Nanobody variants against the OX-2 membrane glycoprotein

The target is the Ig-like V-type domain of human OX-2 membrane glycoprotein.

Target sequence: QVQVVTQDEREQLYTPASLKCSLQNAQEALIVTWQKKKAVSPENMVTFSENHGVVIQPAYKDKINITQLGLQNSTITFWNITLEDEGCYMCLFNTFGFGKISGTACLTVYV

Starting nanobody, numbered sequentially rather than by an antibody scheme: EVQLVESGGGLVQPGRSLTLSCAASGFTEGNYVDGWYRQAPGKQRELVAAIYRGRTKYADSVKGRFTISRDNAKNSIYLQMNSLRPEDTALYYCAREDVYSSDEDDDVWGQGTQVTVSS

Predicted structure:
Amino acid sequence: QVQVVTQDEREQLYTPASLKCSLQNAQEALIVTWQKKKAVSPENMVTFSENHGVVIQPAYKDKINITQLGLQNSTITFWNITLEDEGCYMCLFNTFGFGKISGTACLTVYV
Amino acid sequence: EVQLVESGGGLVQPGRSLTLSCAASGFTEGNYVDGWYRQAPGKQRELVAAIYRGRTKYADSVKGRFTISRDNAKNSIYLQMNSLRPEDTALYYCAREDVYSSDEDDDVWGQGTQVTVSS
């Protein structure tokens, strides 16, 4: 029962916020991708792989970064959250032989 | 339309060999993890072998007996199965997954080919 451990976060407007994902059971991941959940389809934000390092999508370049690098544990940090950042985010681990495994962490923003 | 089609299964005696083939069609150039999986009656599907960019990975139960390989010119993935045992009896599937795809449901599976190892 391989799963990803996440934790929802509640953070104050205009402060930093971090979301974490941990891949359980020592599965070997090749890439981790963070996505913002949207109505139709998730929007890619940032990926990490050993071959290419951190690749941040242009729309997120000044909003976030991966602050814990790795393929077992991954943390993204928002530098200065706004109400538009409220929502749920996915971390997706592409594993070597066990498919794609994901977790969801939701950010609530209070004033 | 993407498709994976397995072949090469059959009934063989213990200690014999089989080669399974998986023909891939309709895929664009990409970064794929390819794998062979098996499912015996009443058991969960398990990884047998996987290959990614020349790296290979095997289930402990088949190490030293099975070899996965990939021929890009023929768009095919192979599983050489040597020293077959009755416990290798299962339906064998090939599957392909794009490593950079962010869609959890976009892996592709073949229909399976039966391998039966019995006296």

All structures and binding outcomes here are computed, not measured.

The first mutant carries the binder replacements R55->Y and V99->M. R55 in CDR2 pairs with target E28 and lies against F96, while V99 in CDR3 contacts target L30, I31 and N94. The pair is predicted to be neutral and is not kept. Y55 loses the salt bridge, and M99 adds packing against target N94, possibly in compensation.

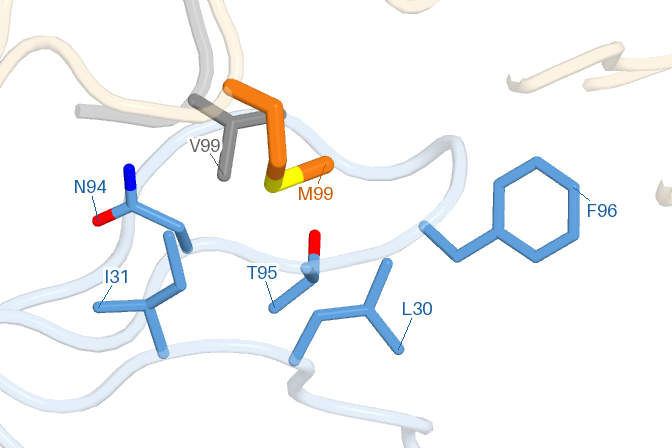
V99->M near target L30, I31 and N94, with the old side chain gray, the new one orange and target residues blue. Throughout, dashed lines are the polar contacts of just the one model drawn; some don't hold up in repeat predictions, and the text doesn't count them.

K57->N, S101->K and D106->P alter residues that bond to the target at F96, N94 and K100, respectively. Predicted affinity falls sharply. No reliable pose emerges, so the cause is uncertain, although adding a lysine and removing an acid near target K100 may create repulsion.

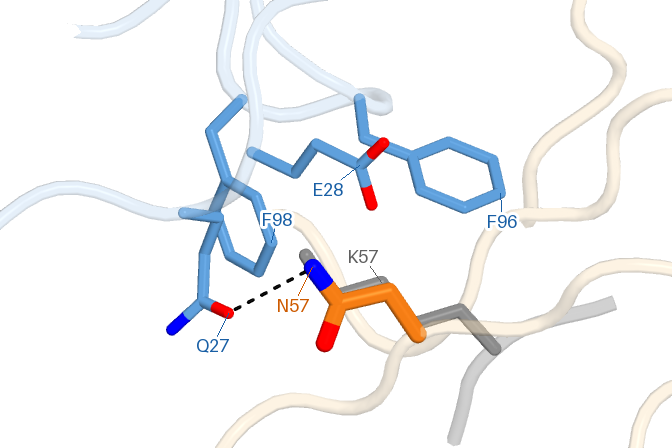
K57->N with target Q27, E28, F96 and F98.

D103->P changes a CDR3 residue that only grazes target K100. The modelled interaction is essentially unchanged, and the start remains the running best. Proline rests against target Q35, M90 and L92, but binder D106 loses its salt bridge, perhaps cancelling the gain.

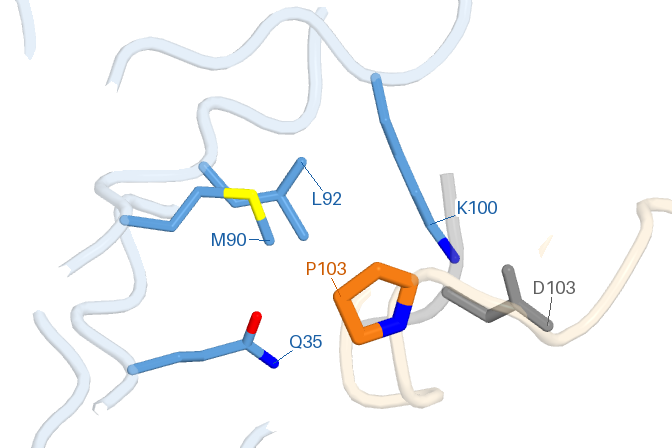
D103->P with target Q35, M90, L92 and K100.

The next mutant combines S101->D and D107->R. S101 makes a backbone hydrogen bond to target N94, and D107 has no stable contact. The pair is predicted to be beneficial and becomes the running best. D101 bonds to target K100 instead, while R107 skims target G97 to G99. The benefit may be indirect, since binder K57 and E97 gain hydrogen bonds to target Q27 and N94.

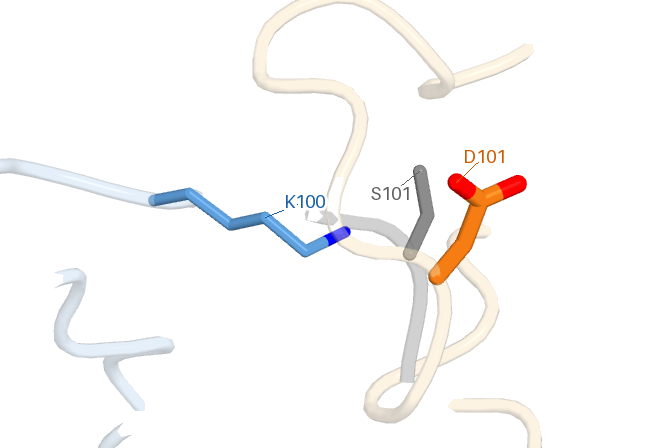
S101->D with target K100.

V99->N, D106->W and R107->F replace a contact with target N94, a salt bridge to K100 and a light touch on the G97 loop. The calculation strongly disfavors this mutant. Without a dependable pose, the lost charge pair is only a candidate explanation.

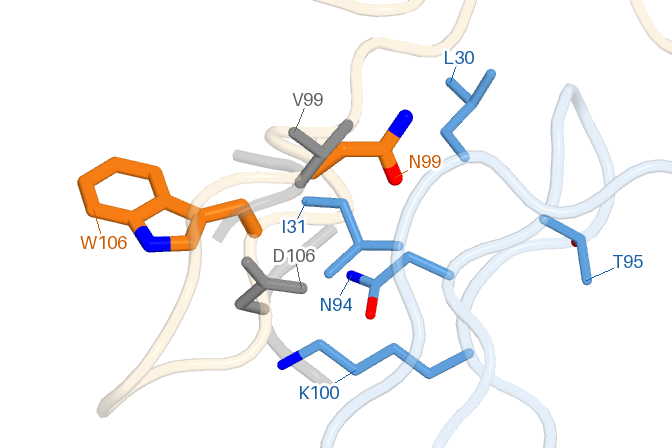
V99->N and D106->W with target L30, I31, N94 and K100.

D98->H and R107->H affect a backbone hydrogen bond to target K100 and the same light loop contact. The modelled interaction gets much weaker. Neither histidine engages the target closely, and binder E97 and E104 lose contacts with target N94 and L92, suggesting that CDR3 sits less well.

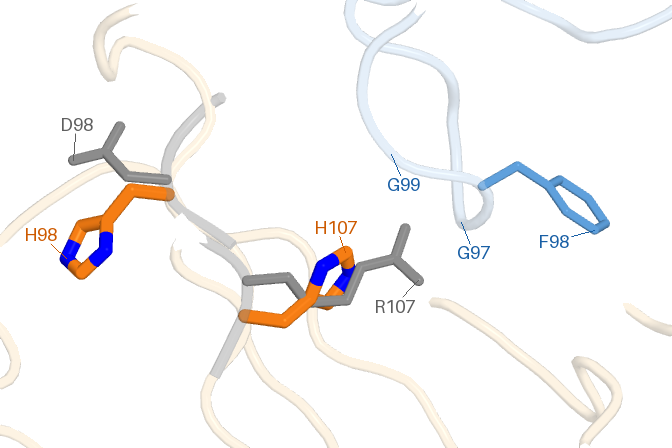
D98->H and R107->H with target G97, F98 and G99.

E97->Y, Y100->D and E104->L come together. E97 bonds to target N94 and K100, Y100 contacts target I31, S49 and H52, and E104 meets target L92 and S102. The combination is computed to be unfavorable. Y97 reaches the target backbone at T95 and G97, but D100 makes little contact. Losing the salt bridge to target K100 and the hydrogen bond to target S102 may outweigh the new bonds.

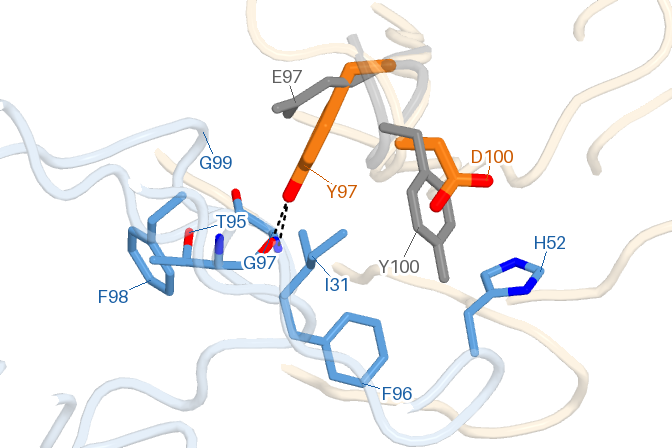
E97->Y and Y100->D with target I31, H52, T95 and G97.

R55->S alone removes the arginine that spans target E28 and F96. It is predicted to be strongly deleterious. The pose shifts, serine bonds to target N51, and binder V33 and Y52 leave target F96. Since tyrosine was tolerated here alongside V99->M, bulk against F96 may matter more than charge.

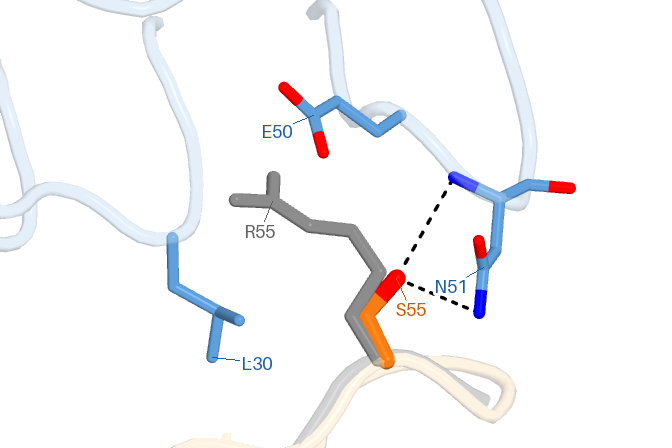
R55->S with target L30, E50 and N51, the old binder laid onto the new pose.

E97->Y with Y100->L again changes the partners of target N94 and K100 and of I31, S49 and H52. Predicted affinity falls. Y97 bonds to the target backbone as before, and L100 retains only target I31. Tyrosine may fit position 97 poorly, but neither mutant isolates it.

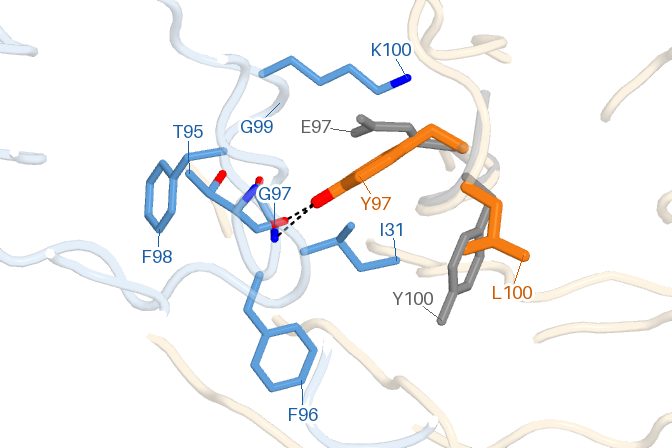
E97->Y and Y100->L with target I31, T95, G97 and K100.

I51->L and V99->N change a residue at the fringe of target F96 and one lying against N94. The calculation shows little difference, and the running best stands. N99 keeps the backbone bond to target N94 and meets L30 and I31. A main-chain contact can plausibly survive such a side-chain exchange.

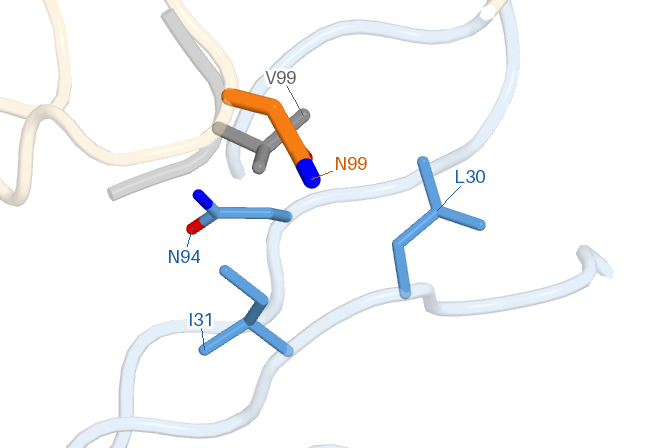
V99->N with target L30, I31 and N94.

Y100->D and R107->E remove the ring lying on target I31 and H52 and reverse a charge beside the G97 loop. The modelled interaction gets weaker. Both acids make only marginal contact, and binder K57 and E97 lose their hydrogen bonds to target Q27 and N94, which may contribute.

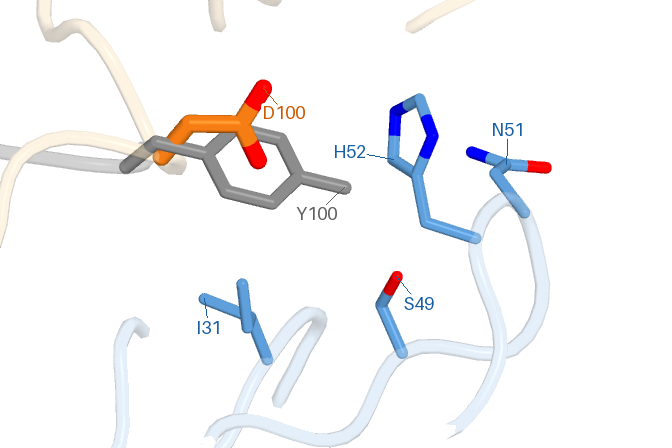
Y100->D with target I31, S49 and H52.

A50->S and Y100->F add a hydroxyl against target F96 and remove one from the residue bonding to target S49 and H52. The pair is computed to be highly unfavorable. S50 still touches target F96, while F100 keeps only I31. Burying a polar group beside the target's ring may be costly, though the two effects cannot be separated.

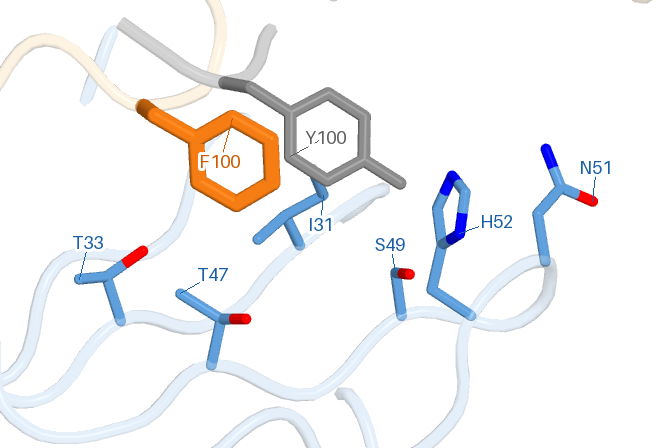
Y100->F with target I31, S49 and H52.

E97->M gives up a hydrogen bond to target N94 and a salt bridge to K100. Predicted affinity rises, making this mutant the running best. Methionine lies against target N94, G99 and K100, and binder D101 takes up a salt bridge to that lysine. A flexible nonpolar chain probably suits this spot, with the charge balanced from nearby.

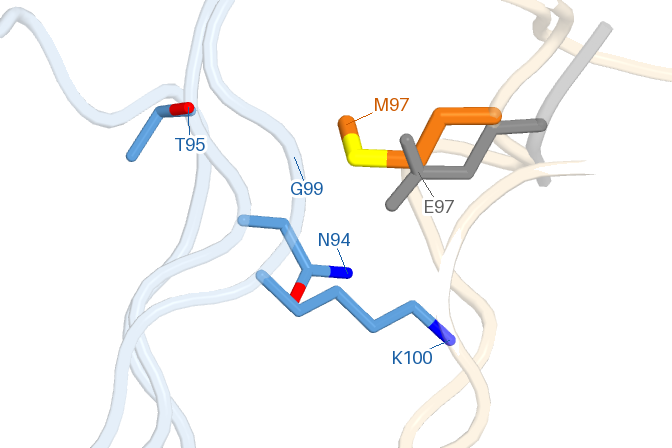
E97->M with target N94, G99 and K100.

K57->Y, D98->L and D101->E follow. K57 bonds to the backbone of target F96, D98 now only brushes target N94 and K100, and D101 bonds to both. The mutant is predicted to be strongly deleterious. Y57 contacts target F96 and F98 without the hydrogen bond, L98 and E101 hardly engage, and binder R55 loses target E28. The accumulated polar losses are a plausible cause.

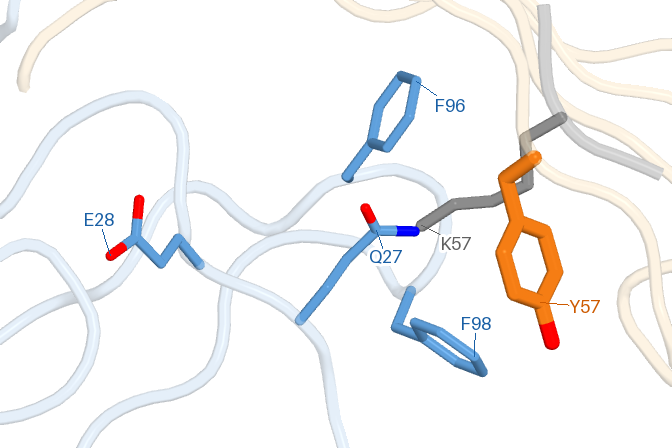
K57->Y with target E28, F96 and F98.

Another mutant joins Y100->D, D101->S and R107->E. Y100 rests on target I31 and H52, D101 pairs with target K100, and R107 now bonds to target G97 and contacts F98 and G99. The calculation favors the combination, which becomes the running best. The new acids make little contact, but S101 keeps backbone bonds to target N94 and K100, while binder V99 regains target I31 and binder D106 its salt bridge. Y100->D and R107->E were disfavored together earlier, so their effect seems to depend on M97, S101 or both.

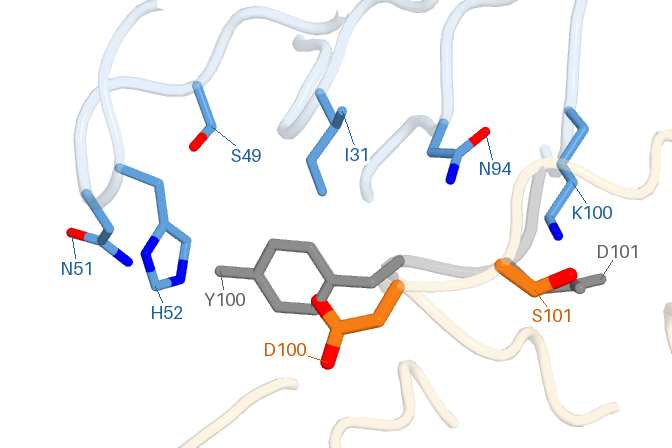
D101->S and Y100->D with target I31, H52, N94 and K100.

V99->I, E104->I and E107->A alter contacts with target L30, I31 and N94, with target L92 and S102, and faintly with target G99 and K100. Predicted affinity drops steeply. Both isoleucines maintain packing, and A107 has no lasting contact. The lost hydrogen bond to target S102, or the removal of two acids near K100, may be responsible.

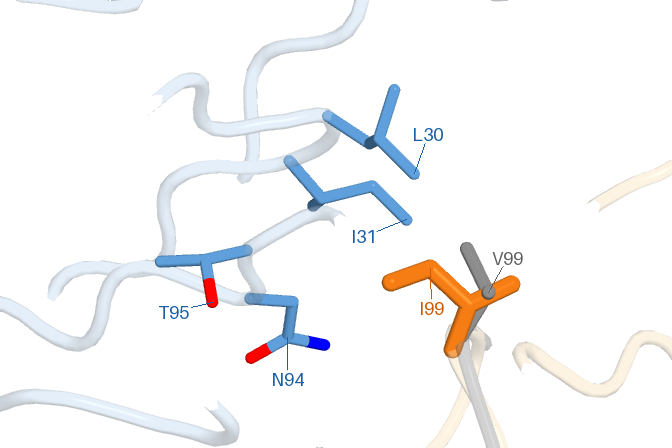
V99->I with target L30, I31 and N94.

V33->N changes a CDR1 residue that sits against target F96. The modelled interaction gets far weaker. Asparagine retains that contact and adds target L30 and a backbone bond to T95, so its contacts do not explain the result. Burying an amide may be costly, and binder S101 also loses its bond to target K100.

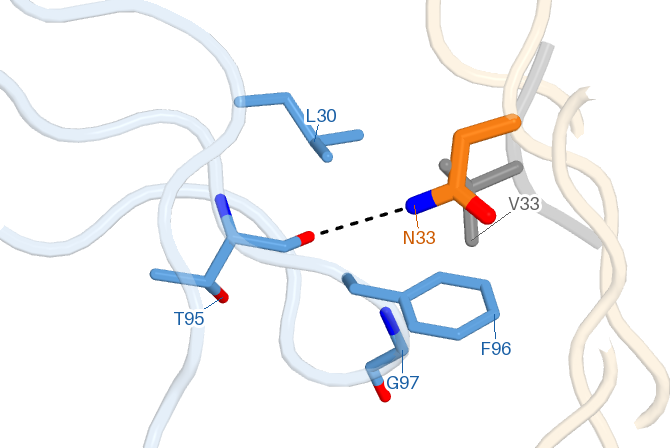
V33->N with target L30, T95 and F96.

V33->Y and E104->P replace the same valine and the partner of target L92 and S102. This pair is computed to be very unfavorable. Y33 bonds to the target backbone at T95, G97 and G99, but P104 loses both partners, and binder R55 and M97 lose packing. The larger ring may crowd its neighbors, or proline may distort CDR3.

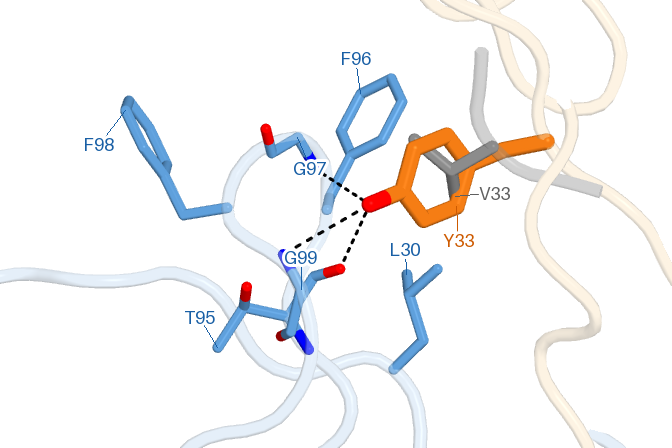
V33->Y with target T95, F96, G97 and G99.

The overall best design differs from the start by E97->M, Y100->D and D107->E, with position 101 back to serine. Its interface is modelled with confidence, and its predicted interaction is far stronger than that of the start.

Final sequence: EVQLVESGGGLVQPGRSLTLSCAASGFTEGNYVDGWYRQAPGKQRELVAAIYRGRTKYADSVKGRFTISRDNAKNSIYLQMNSLRPEDTALYYCARMDVDSSDEDDEVWGQGTQVTVSS

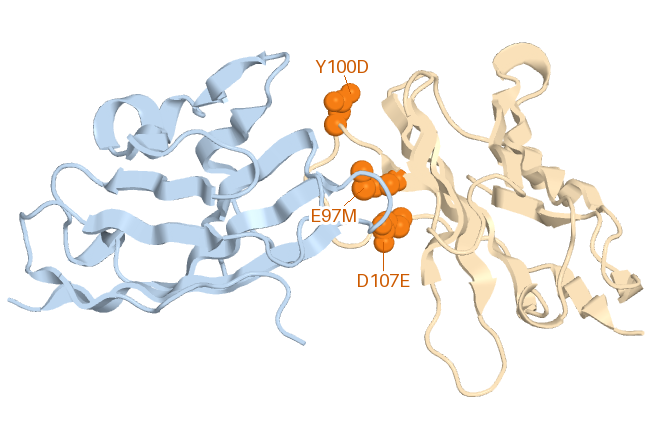
The final complex, with the target pale blue, the binder pale orange and side chains that differ from the start as orange spheres.

The predictions favor a binder that encloses the target's F96 to F98 loop. Binder V33, A50, Y52, R55 and K57 surround F96, while framework Y37 and L47, never varied, cover target G97 and F98. Position 33 appears to need a compact nonpolar side chain and position 55 a large one. Combined replacements also suggest keeping alanine at 50 and lysine at 57.

In CDR3, the predictions favor methionine at 97 and backbone hydrogen bonds from 98, 99, 101 and 103 to the target strands at N94 and K100. Acids at 104 and 106 suit target S102 and K100, though neither was replaced alone. Binder positions 99 and 103 tolerate some change, while 100 and 107 seem to depend on their neighbors. The calculations argue against polar residues at 33 and possibly 50, against a short side chain at 55 and, less certainly, against removing the acids at 98, 104 and 106.